Mutations in a nanobody designed against a PqqA binding protein

An asparagine in a short loop, just ahead of a helix, marks this site on the PqqA binding protein from Pseudomonadota. The surrounding surface mixes hydrophobic side chains with several acidic ones. The binder is a 120-residue nanobody. All structures and binding effects described here are computational predictions, and none was measured experimentally.

Target sequence: MVDSTVVGVAAGSVPRFRRGFRFQWEPVQNGYVLLYPEGMVKLNESAGAILREVDGQRSVQDIISALEQAFPEAGSLADDVNEFLQHAREQHWIELS

Starting nanobody sequence: QVQLQESGGGLVQPGGSLRLSCAASGSISSINVMGWYRQTPGNQRELVATINVLATKDYADSLKGRFTISRENAENTVYLQMNSLKPEDTAIYYCKYVRELNGVDGEPYWGQGTQVTVSS

A model of the two together, with the target as the first chain:
């Protein structure tokens, strides 16, 4: 099988929040938010669950595995998580190393 | 620019079952919430069930146990299994799609609706 890892986020890369963004639970919003100097991003449940696993230490592969274990009815989450993390990087919320 | 195609509605006797499906196409985000609402004439649309890509589900309290929502993430398709149908379940069932935009829920998209009629 031809390796197609170029299509997705590299499984071994390690996401972390970029400087200036704070990820936290916000009781008033009943959900997770990203705080930054100019405002706040209110996260939906799926985005919050994925970003909760971002710690600057675990690889994307480890994050996907943790989510699949926590949400077994979802099936494979690799494509969804990879696509979301790529979007989060484009929005400058996170960086991948 | 999301299109929703519902199917599976129809006429069924009380106690019967139907399975609705809704396929989303167009500018689809991989992180989204899909679900079903229903409407009778002269009334507001009411929640039936929602499901996100993590398969976290929410149901109207009165429908728990009879209706089951599920989804196929690779196909952006959601299903509603309706069991033990009653005449009060007669309604137009609408698929709803809410894309995630930058971690925030966007404006909803609605299907055209599929009629479910439960009568003897």
């Amino acid at each position: 099988m031809v390796d197609s890892t170029v299509v997705g986020v590299a499984a071994g890369s390690v996401p972390r929040f970029r400087r200036g963004f704070r990820f936290q639970w916000e009781p008033v919003q009943n959900g997770y938010v990203l705080l930054y100097p100019e405002g706040m991003v209110k996260l939906n449940e799926s985005a919050g669950a994925i970003l909760r696993e971002v710690d600057g230490q675990r690889s994307v592969q480890d994050i996907i595995s943790a989510l699949e274990q926590a949400f077994p009815e979802a099936g494979s989450l690799a494509d969804d998580v990879n696509e979301f993390l790529q979007h989060a990087r484009e929005q400058h919320w996170i960086e991948l190393s | 620019q999301v299109q929703l195609q519902e199917s599976g509605g129809g006429l069924v006797q009380p106690g019967g079952s139907l399975r609705l499906s809704c396929a989303a196409s167009g500018s689809i985000s991989s992180i989204n919430v899909m679900g079903w609402y229903r409407q009778t004439p002269g009334n507001q649309r009411e929640l039936v069930a929602t499901i996100n890509v993590l398969a976290t589900k929410d149901y109207a309290d009165s429908l728990k146990g009879r209706f089951t929502i599920s989804r196929e993430n690779a196909e952006n398709t959601v299903y509603l299994q309706m069991n033990s149908l009653k005449p009060e379940d007669t309604a137009i069932y609408y698929c709803k799609y809410v894309r995630e935009l930058n971690g925030v829920d966007g404006e909803p998209y609605w299907g055209q609706g599929t009629q479910v009629t439960v009568s003897s």

Numbering is sequential along each chain and follows no antibody scheme. All mutations are in the nanobody, and each design is built on and compared with the template, the best design up to that point. At the start, CDR1 lies against target Ser46, Asp80, Glu83 and Phe84. CDR2 covers target Glu45, Ser46, Phe71, Glu73, Ala74 and Leu77, while CDR3 reaches target Asn44, His87 and Trp93.

The Val53Phe, Leu101Arg and Asn102Gly design is predicted to bind about as well as the template. In CDR2, Phe53 settles against target Ser46, Leu77 and Asp80, which valine only grazed. In CDR3, Arg101 adds a salt bridge to target Glu83, and Gly102 holds target His87 through its backbone but gives up target Trp93. Binder Ser30 trades its hydrogen bond to target Glu83 for one to Asp80. Gains and losses may cancel, and the template stays.

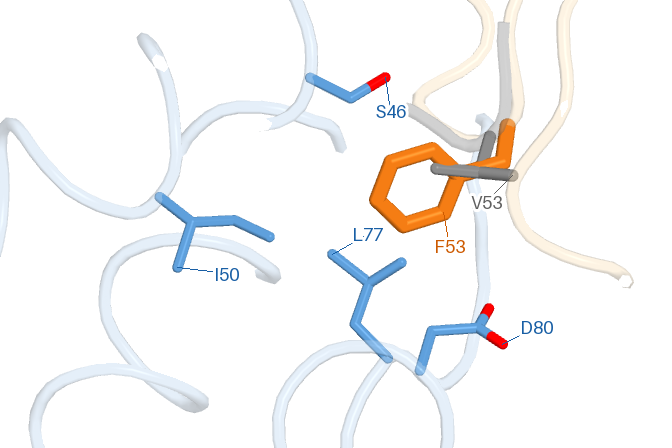
Val53Phe beside target Ser46, Ile50, Leu77 and Asp80, with the old side chain gray, the new one orange and target residues blue. These views use one predicted model apiece and draw its polar contacts as dashes; some don't hold up in repeat predictions, and the text doesn't count them.

In the presence of Ala55Arg, predicted binding is greatly diminished. This CDR2 alanine rests against target Glu73 and Ala74, whereas the variant cannot be placed reliably on the target. Although arginine could in principle pair with the glutamate, the position probably lacks room for it. Alanine is retained.

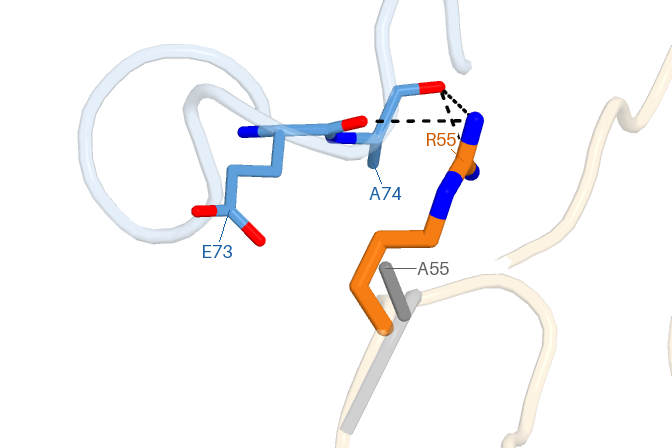
Ala55Arg with target Glu73 and Ala74.

The reading for Leu54Tyr is a large loss in predicted affinity. Leu54, in CDR2, nestles among target Ser46, Phe71 and Leu77, and with tyrosine no convincing complex emerges. A rigid ring ending in a hydroxyl may fit poorly in this largely hydrophobic hollow, so leucine stays.

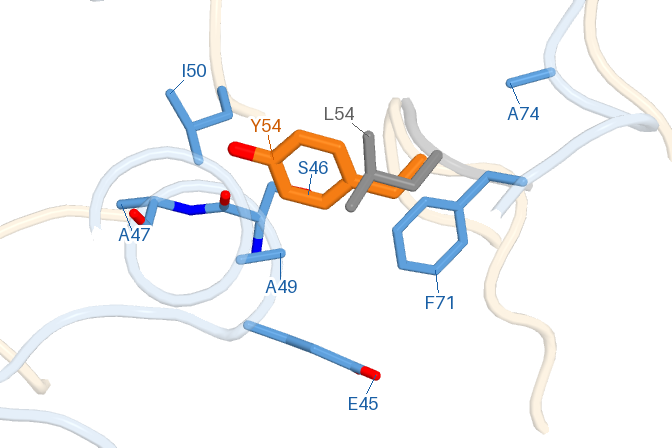
Leu54Tyr laid onto the earlier design's pose, near target Ser46, Ala49, Ile50 and Phe71.

Consider Gly103Thr, which worsens modelled binding. The CDR3 glycine skims target Lys42, Leu43, Asn44 and Trp93. Threonine keeps only a faint contact with target Lys42, and binder Asn102 loses its hydrogen bond to target His87. A branched side chain may hold the loop off the surface, and the mutation is dropped.

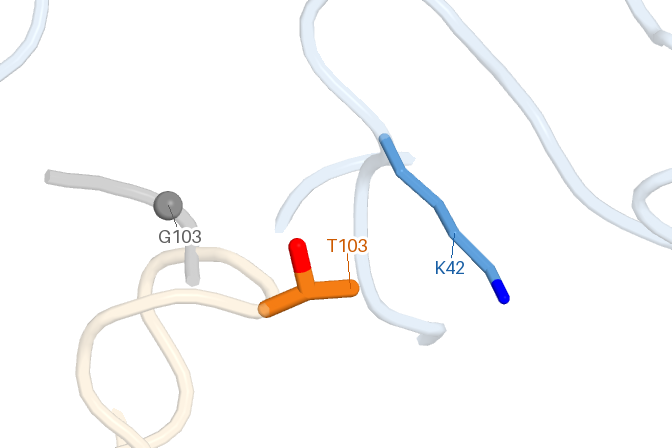
Gly103Thr near target Lys42, with the old binder laid onto the new pose.

Compared with the template, the Glu100Asp variant is predicted to bind more tightly. Both acids hydrogen-bond to target Asn44 from CDR3, but aspartate is one methylene shorter. The backbone of binder Gly103 now also bonds to that asparagine, although binder Asn102 releases target His87. The shorter side chain plausibly draws the loop closer. This design becomes the template.

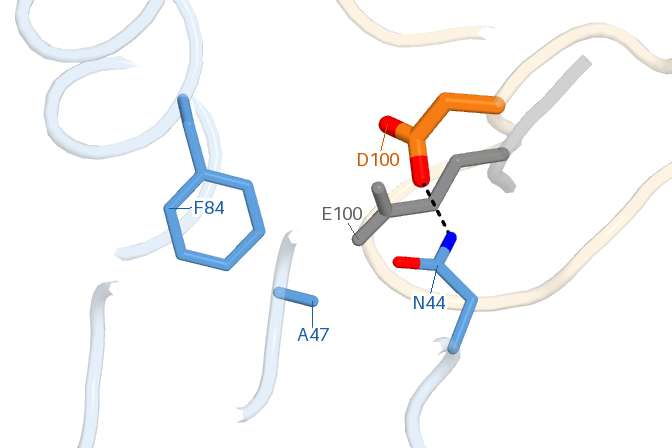
Glu100Asp with target Asn44, Ala47 and Phe84.

With Val53Phe alone added to this template, computed binding falls sharply. The ring meets target Ser46, Ile50 and Asp80, where valine made little contact, and binder Ser30 and Ile31 shift their contacts around target Asp80 and Glu83. These mostly added contacts do not explain the loss. The template keeps valine.

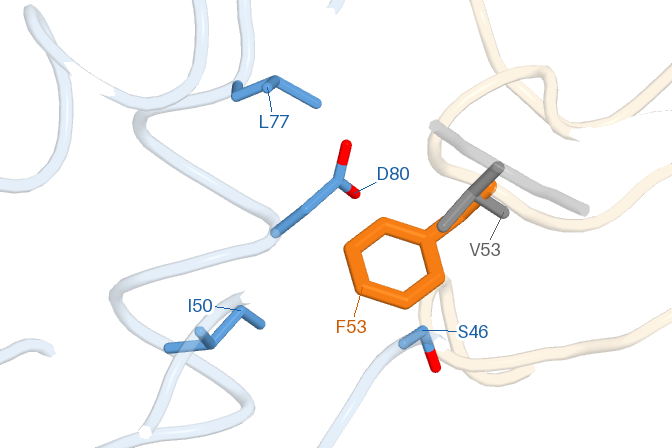
Val53Phe among target Ser46, Ile50, Leu77 and Asp80.

For Leu54Lys, Asp100Glu and Val104Ile together, the prediction is a large drop in affinity. No dependable binding mode is found. The set puts a charge into the hollow by target Phe71 and Leu77, restores the longer acid at target Asn44, and enlarges a CDR3 residue lying loosely near target Val41 and Lys42. Their effects cannot be separated, and none is kept.

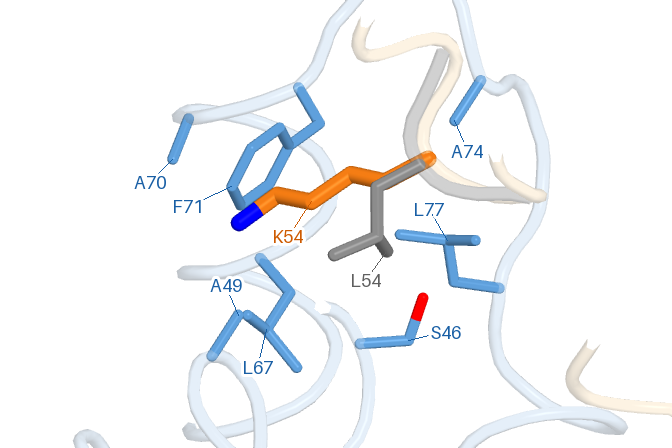
Leu54Lys laid onto the earlier design's pose, near target Ala49, Phe71, Ala74 and Leu77.

Next come Ile31Thr, Leu54Ile and Gly103Leu, which together greatly worsen predicted binding. In the template, Ile31 of CDR1 lies against target Ser46 and Phe84, Leu54 occupies its hollow, and Gly103 bonds to target Asn44. The variant's placement is too uncertain to read. Reduced hydrophobic surface at 31, altered branching at 54 or bulk at 103 could each be responsible, and the template stands.

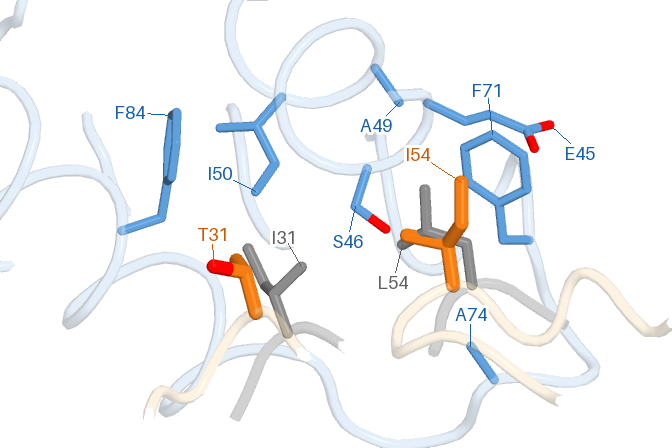
Leu54Ile and Ile31Thr with target Ser46, Ile50, Phe71 and Phe84.

Against the template, the Leu54Ile, Asp100Pro and Gly103Val variant is expected to bind far more weakly. It too yields no trustworthy complex. Proline removes the carboxylate that bonds to target Asn44, and valine restricts the backbone at the other position holding that residue. With the CDR2 leucine also changed, no single cause can be assigned, and all are discarded.

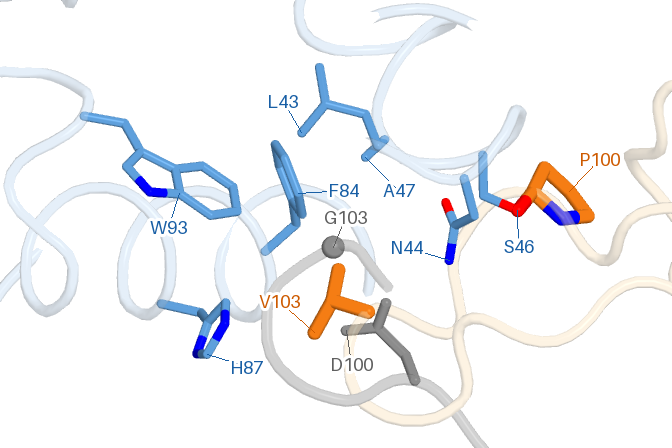
Gly103Val and Asp100Pro with target Leu43, Asn44, Ser46 and Trp93.

In the presence of Leu101Ser, modelled binding appears enhanced. Neither side chain has a lasting contact with the target. Elsewhere, binder Ile31 gains contact with target Ala47, and binder Asp105 loses a hydrogen bond to target Asn44. The contacts offer little explanation, though a small polar residue may suit this CDR3 position better than an unused hydrophobic one. Ser101 enters the template.

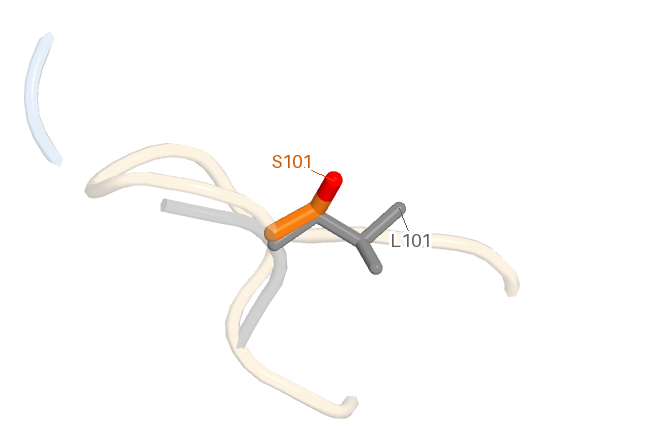
Leu101Ser, with no target residue close enough to be drawn.

The reading for Val53Phe, Arg99Asp and Asn102Arg is a gain in predicted affinity. Phe53 now spans target Ser46, Ile50, Leu77 and Asp80. In CDR3, residue 102 exchanges contact with target Gln91 for packing and a backbone hydrogen bond at target His87, while position 99 stays clear of the target. Binder Asp100 adds a backbone bond to target Asn44, and binder Ser30 leaves target Glu83 to bond with Asp80. Because Val53Phe fared badly alone on an earlier template, its value probably depends on the accompanying residues. The whole set is carried forward, with no mutation credited individually.

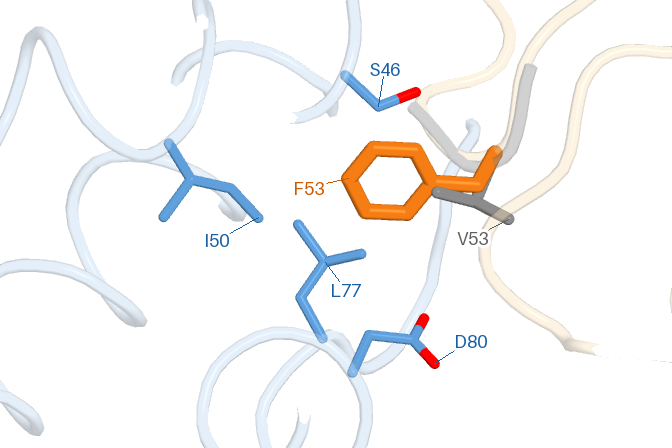
Val53Phe with target Ser46, Ile50, Leu77 and Asp80.

Consider Ser30Arg, Thr56Glu and Ser101Trp, which jointly weaken computed binding by a wide margin. Arg30 in CDR1 replaces a hydrogen bond to target Asp80 with a salt bridge, and Trp101 leans on target Glu83 and His87, filling space that serine left open. In CDR2, Glu56 contacts target Phe71 more fully than threonine did but brings its charge close to target Glu45. That repulsion or the added bulk may outweigh the new contacts. The template is unchanged.

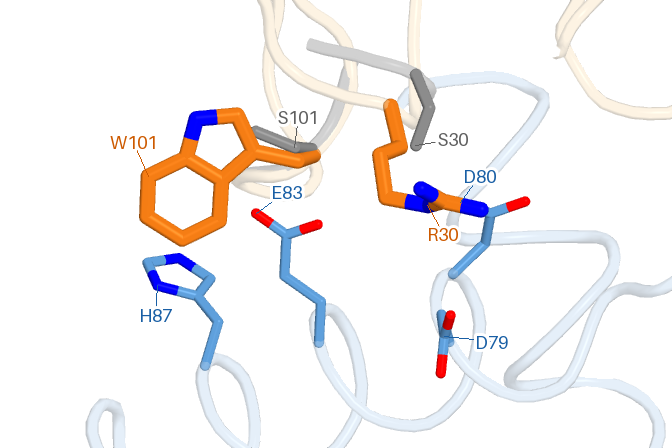
Ser30Arg and Ser101Trp with target Asp79, Asp80, Glu83 and His87.

Relative to the template, the Gly103Asn variant is predicted to bind much more weakly. Asparagine reaches target Leu43 and Trp93, but the glycine's backbone bonding to target Asn44 disappears. So does that of binder Val104, and a new bond from binder Asp105 seems not to compensate. As with threonine, a side chain here probably keeps the loop from lying close. Glycine remains.

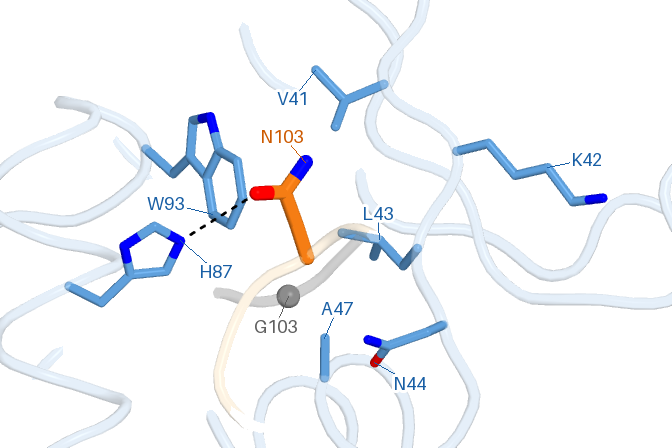
Gly103Asn with target Leu43, Asn44, His87 and Trp93.

With Asp100Leu, predicted binding is strongly diminished. Leucine lies against target Asn44, Glu45 and Ser46 and still makes backbone hydrogen bonds, but it cannot replace the aspartate's side-chain bonds to target Asn44 and Ser46. Binder Asn52 gains a bond to target Glu45, while binder Phe53 slips off target Ile50. This polar spot seems poorly served by a hydrocarbon, and aspartate is kept.

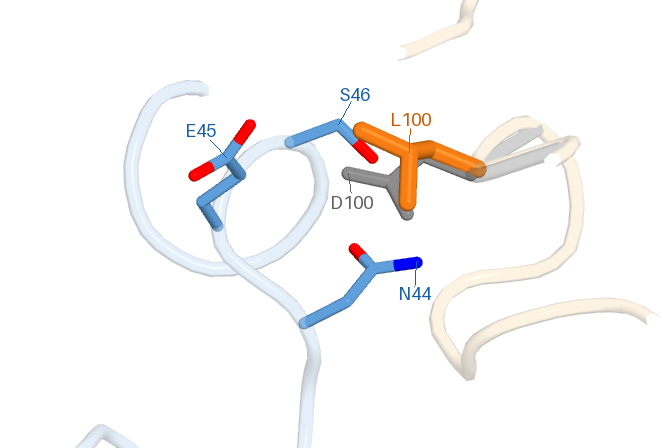
Asp100Leu with target Asn44, Glu45 and Ser46.

For Phe53Tyr, the prediction is a large loss of affinity. The ring still meets target Ser46, Leu77 and Asp80 but no longer Ile50. The added hydroxyl finds no hydrogen-bond partner on the target and may be costly to bury, so phenylalanine stays.

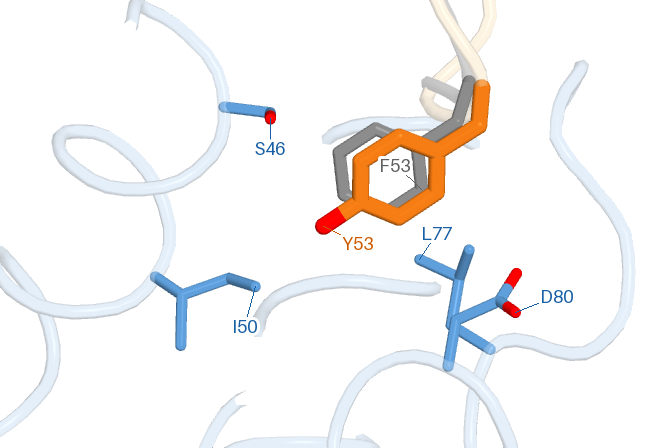
Phe53Tyr with target Ser46, Ile50, Leu77 and Asp80.

Now take Leu54Lys by itself, which severely worsens modelled binding. Leucine sits against target Phe71 and Leu77, and lysine leaves the complex without a well-defined arrangement. Burying a charge there is probably unfavorable. Together with the tyrosine result, this suggests a hollow that needs a nonpolar side chain of modest size. Leucine is retained.

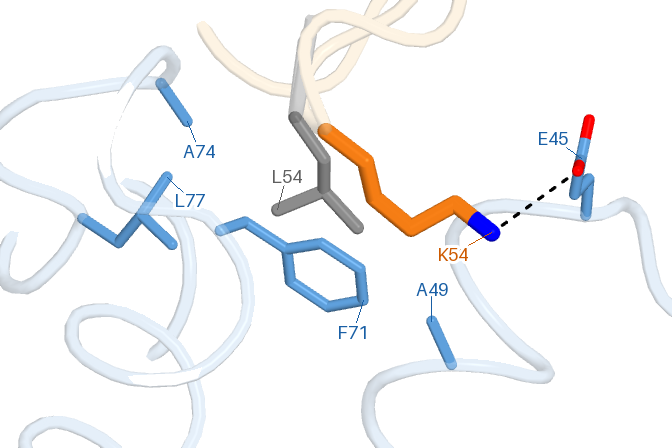
Leu54Lys with target Glu45, Ala49, Phe71, Ala74 and Leu77.

The Ile31Glu, Asp100Asn and Arg102Gln variant and the template are predicted to bind about equally. Glu31 keeps the isoleucine's contact with target Asp80, despite like charges there and at target Glu83. Asn100 retains packing and a backbone bond at target Asn44 but loses the side-chain bonds, while Gln102 adds a side-chain bond to target His87. Binder Phe53 loses target Ile50 and Leu77, and binder Leu54 regains target Ser46. The changes may offset one another, and the template stays.

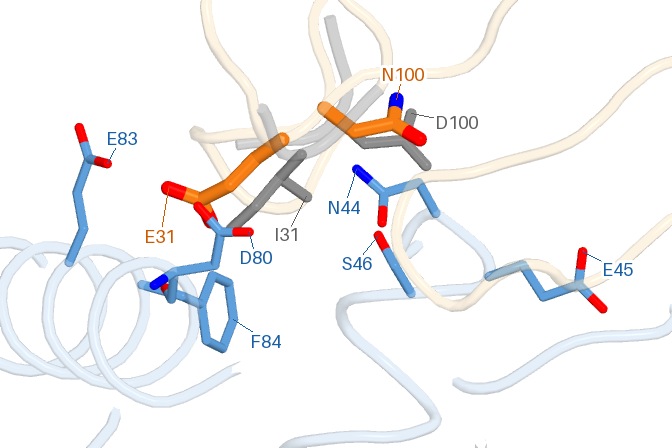
Asp100Asn and Ile31Glu with target Asn44, Ser46, Asp80 and Glu83.

In the presence of Phe53Asn, Ser101Gln and Gly103Leu, computed binding is far weaker. The variant has no credible placement. It removes the ring lying on target Ile50 and Leu77, lengthens a residue near target Phe84 and His87, and replaces the glycine bonded to target Asn44. Earlier designs make the glycine change a likely contributor, though it is not isolated here. None is adopted.

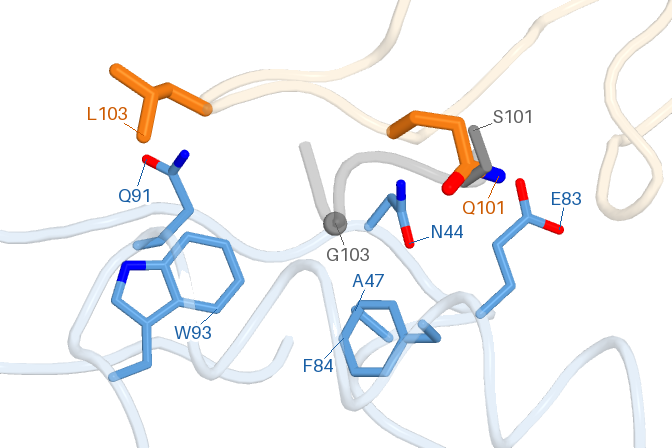
Gly103Leu and Ser101Gln laid onto the earlier design's pose, near target Asn44, Glu83, Phe84 and Trp93.

The best design overall carries Val53Phe, Arg99Asp, Glu100Asp, Leu101Ser and Asn102Arg. It is predicted to bind far better than the starting nanobody, and its interface is modelled with confidence.

Final nanobody sequence: QVQLQESGGGLVQPGGSLRLSCAASGSISSINVMGWYRQTPGNQRELVATINFLATKDYADSLKGRFTISRENAENTVYLQMNSLKPEDTAIYYCKYVDDSRGVDGEPYWGQGTQVTVSS

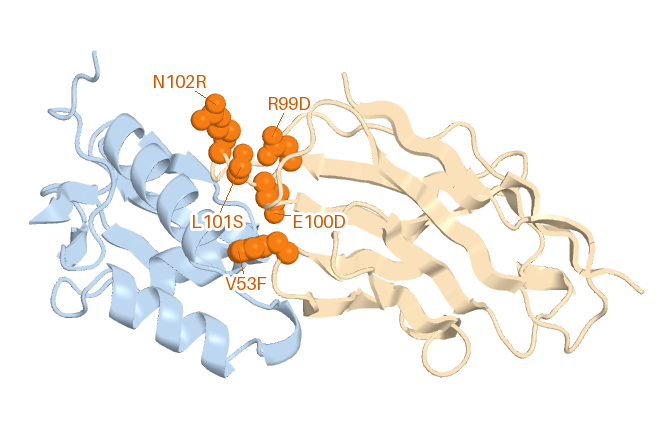
The whole final complex, with the target pale blue, the nanobody pale orange and side chains that differ from the start shown as orange spheres.

The predictions favor a CDR3 that lies close around target Asn44. That means aspartate at binder position 100, bonding to target Asn44 and Ser46, and glycine at 103, whose backbone joins that of Val104 in holding the asparagine. Serine is preferred to leucine at 101. Binder residue 102 holds target His87 through its backbone, and glutamine can stand in for arginine, at least alongside other changes.

In CDR2, the predictions favor leucine at 54 against target Phe71 and Leu77, and a small alanine at 55 beside target Glu73. Phenylalanine at 53 covers target Ile50 and Leu77 but is favored only with the final CDR3. In CDR1, Ser30 and Ile31 complete the interface at target Asp80. The changes to avoid are side chains at 103, leucine at 100, tyrosine at 53, tyrosine or lysine at 54, and arginine at 55. Although the site is acidic, neither design that adds a salt bridge improves predicted binding, so close fit and backbone hydrogen bonding appear to be the better guides.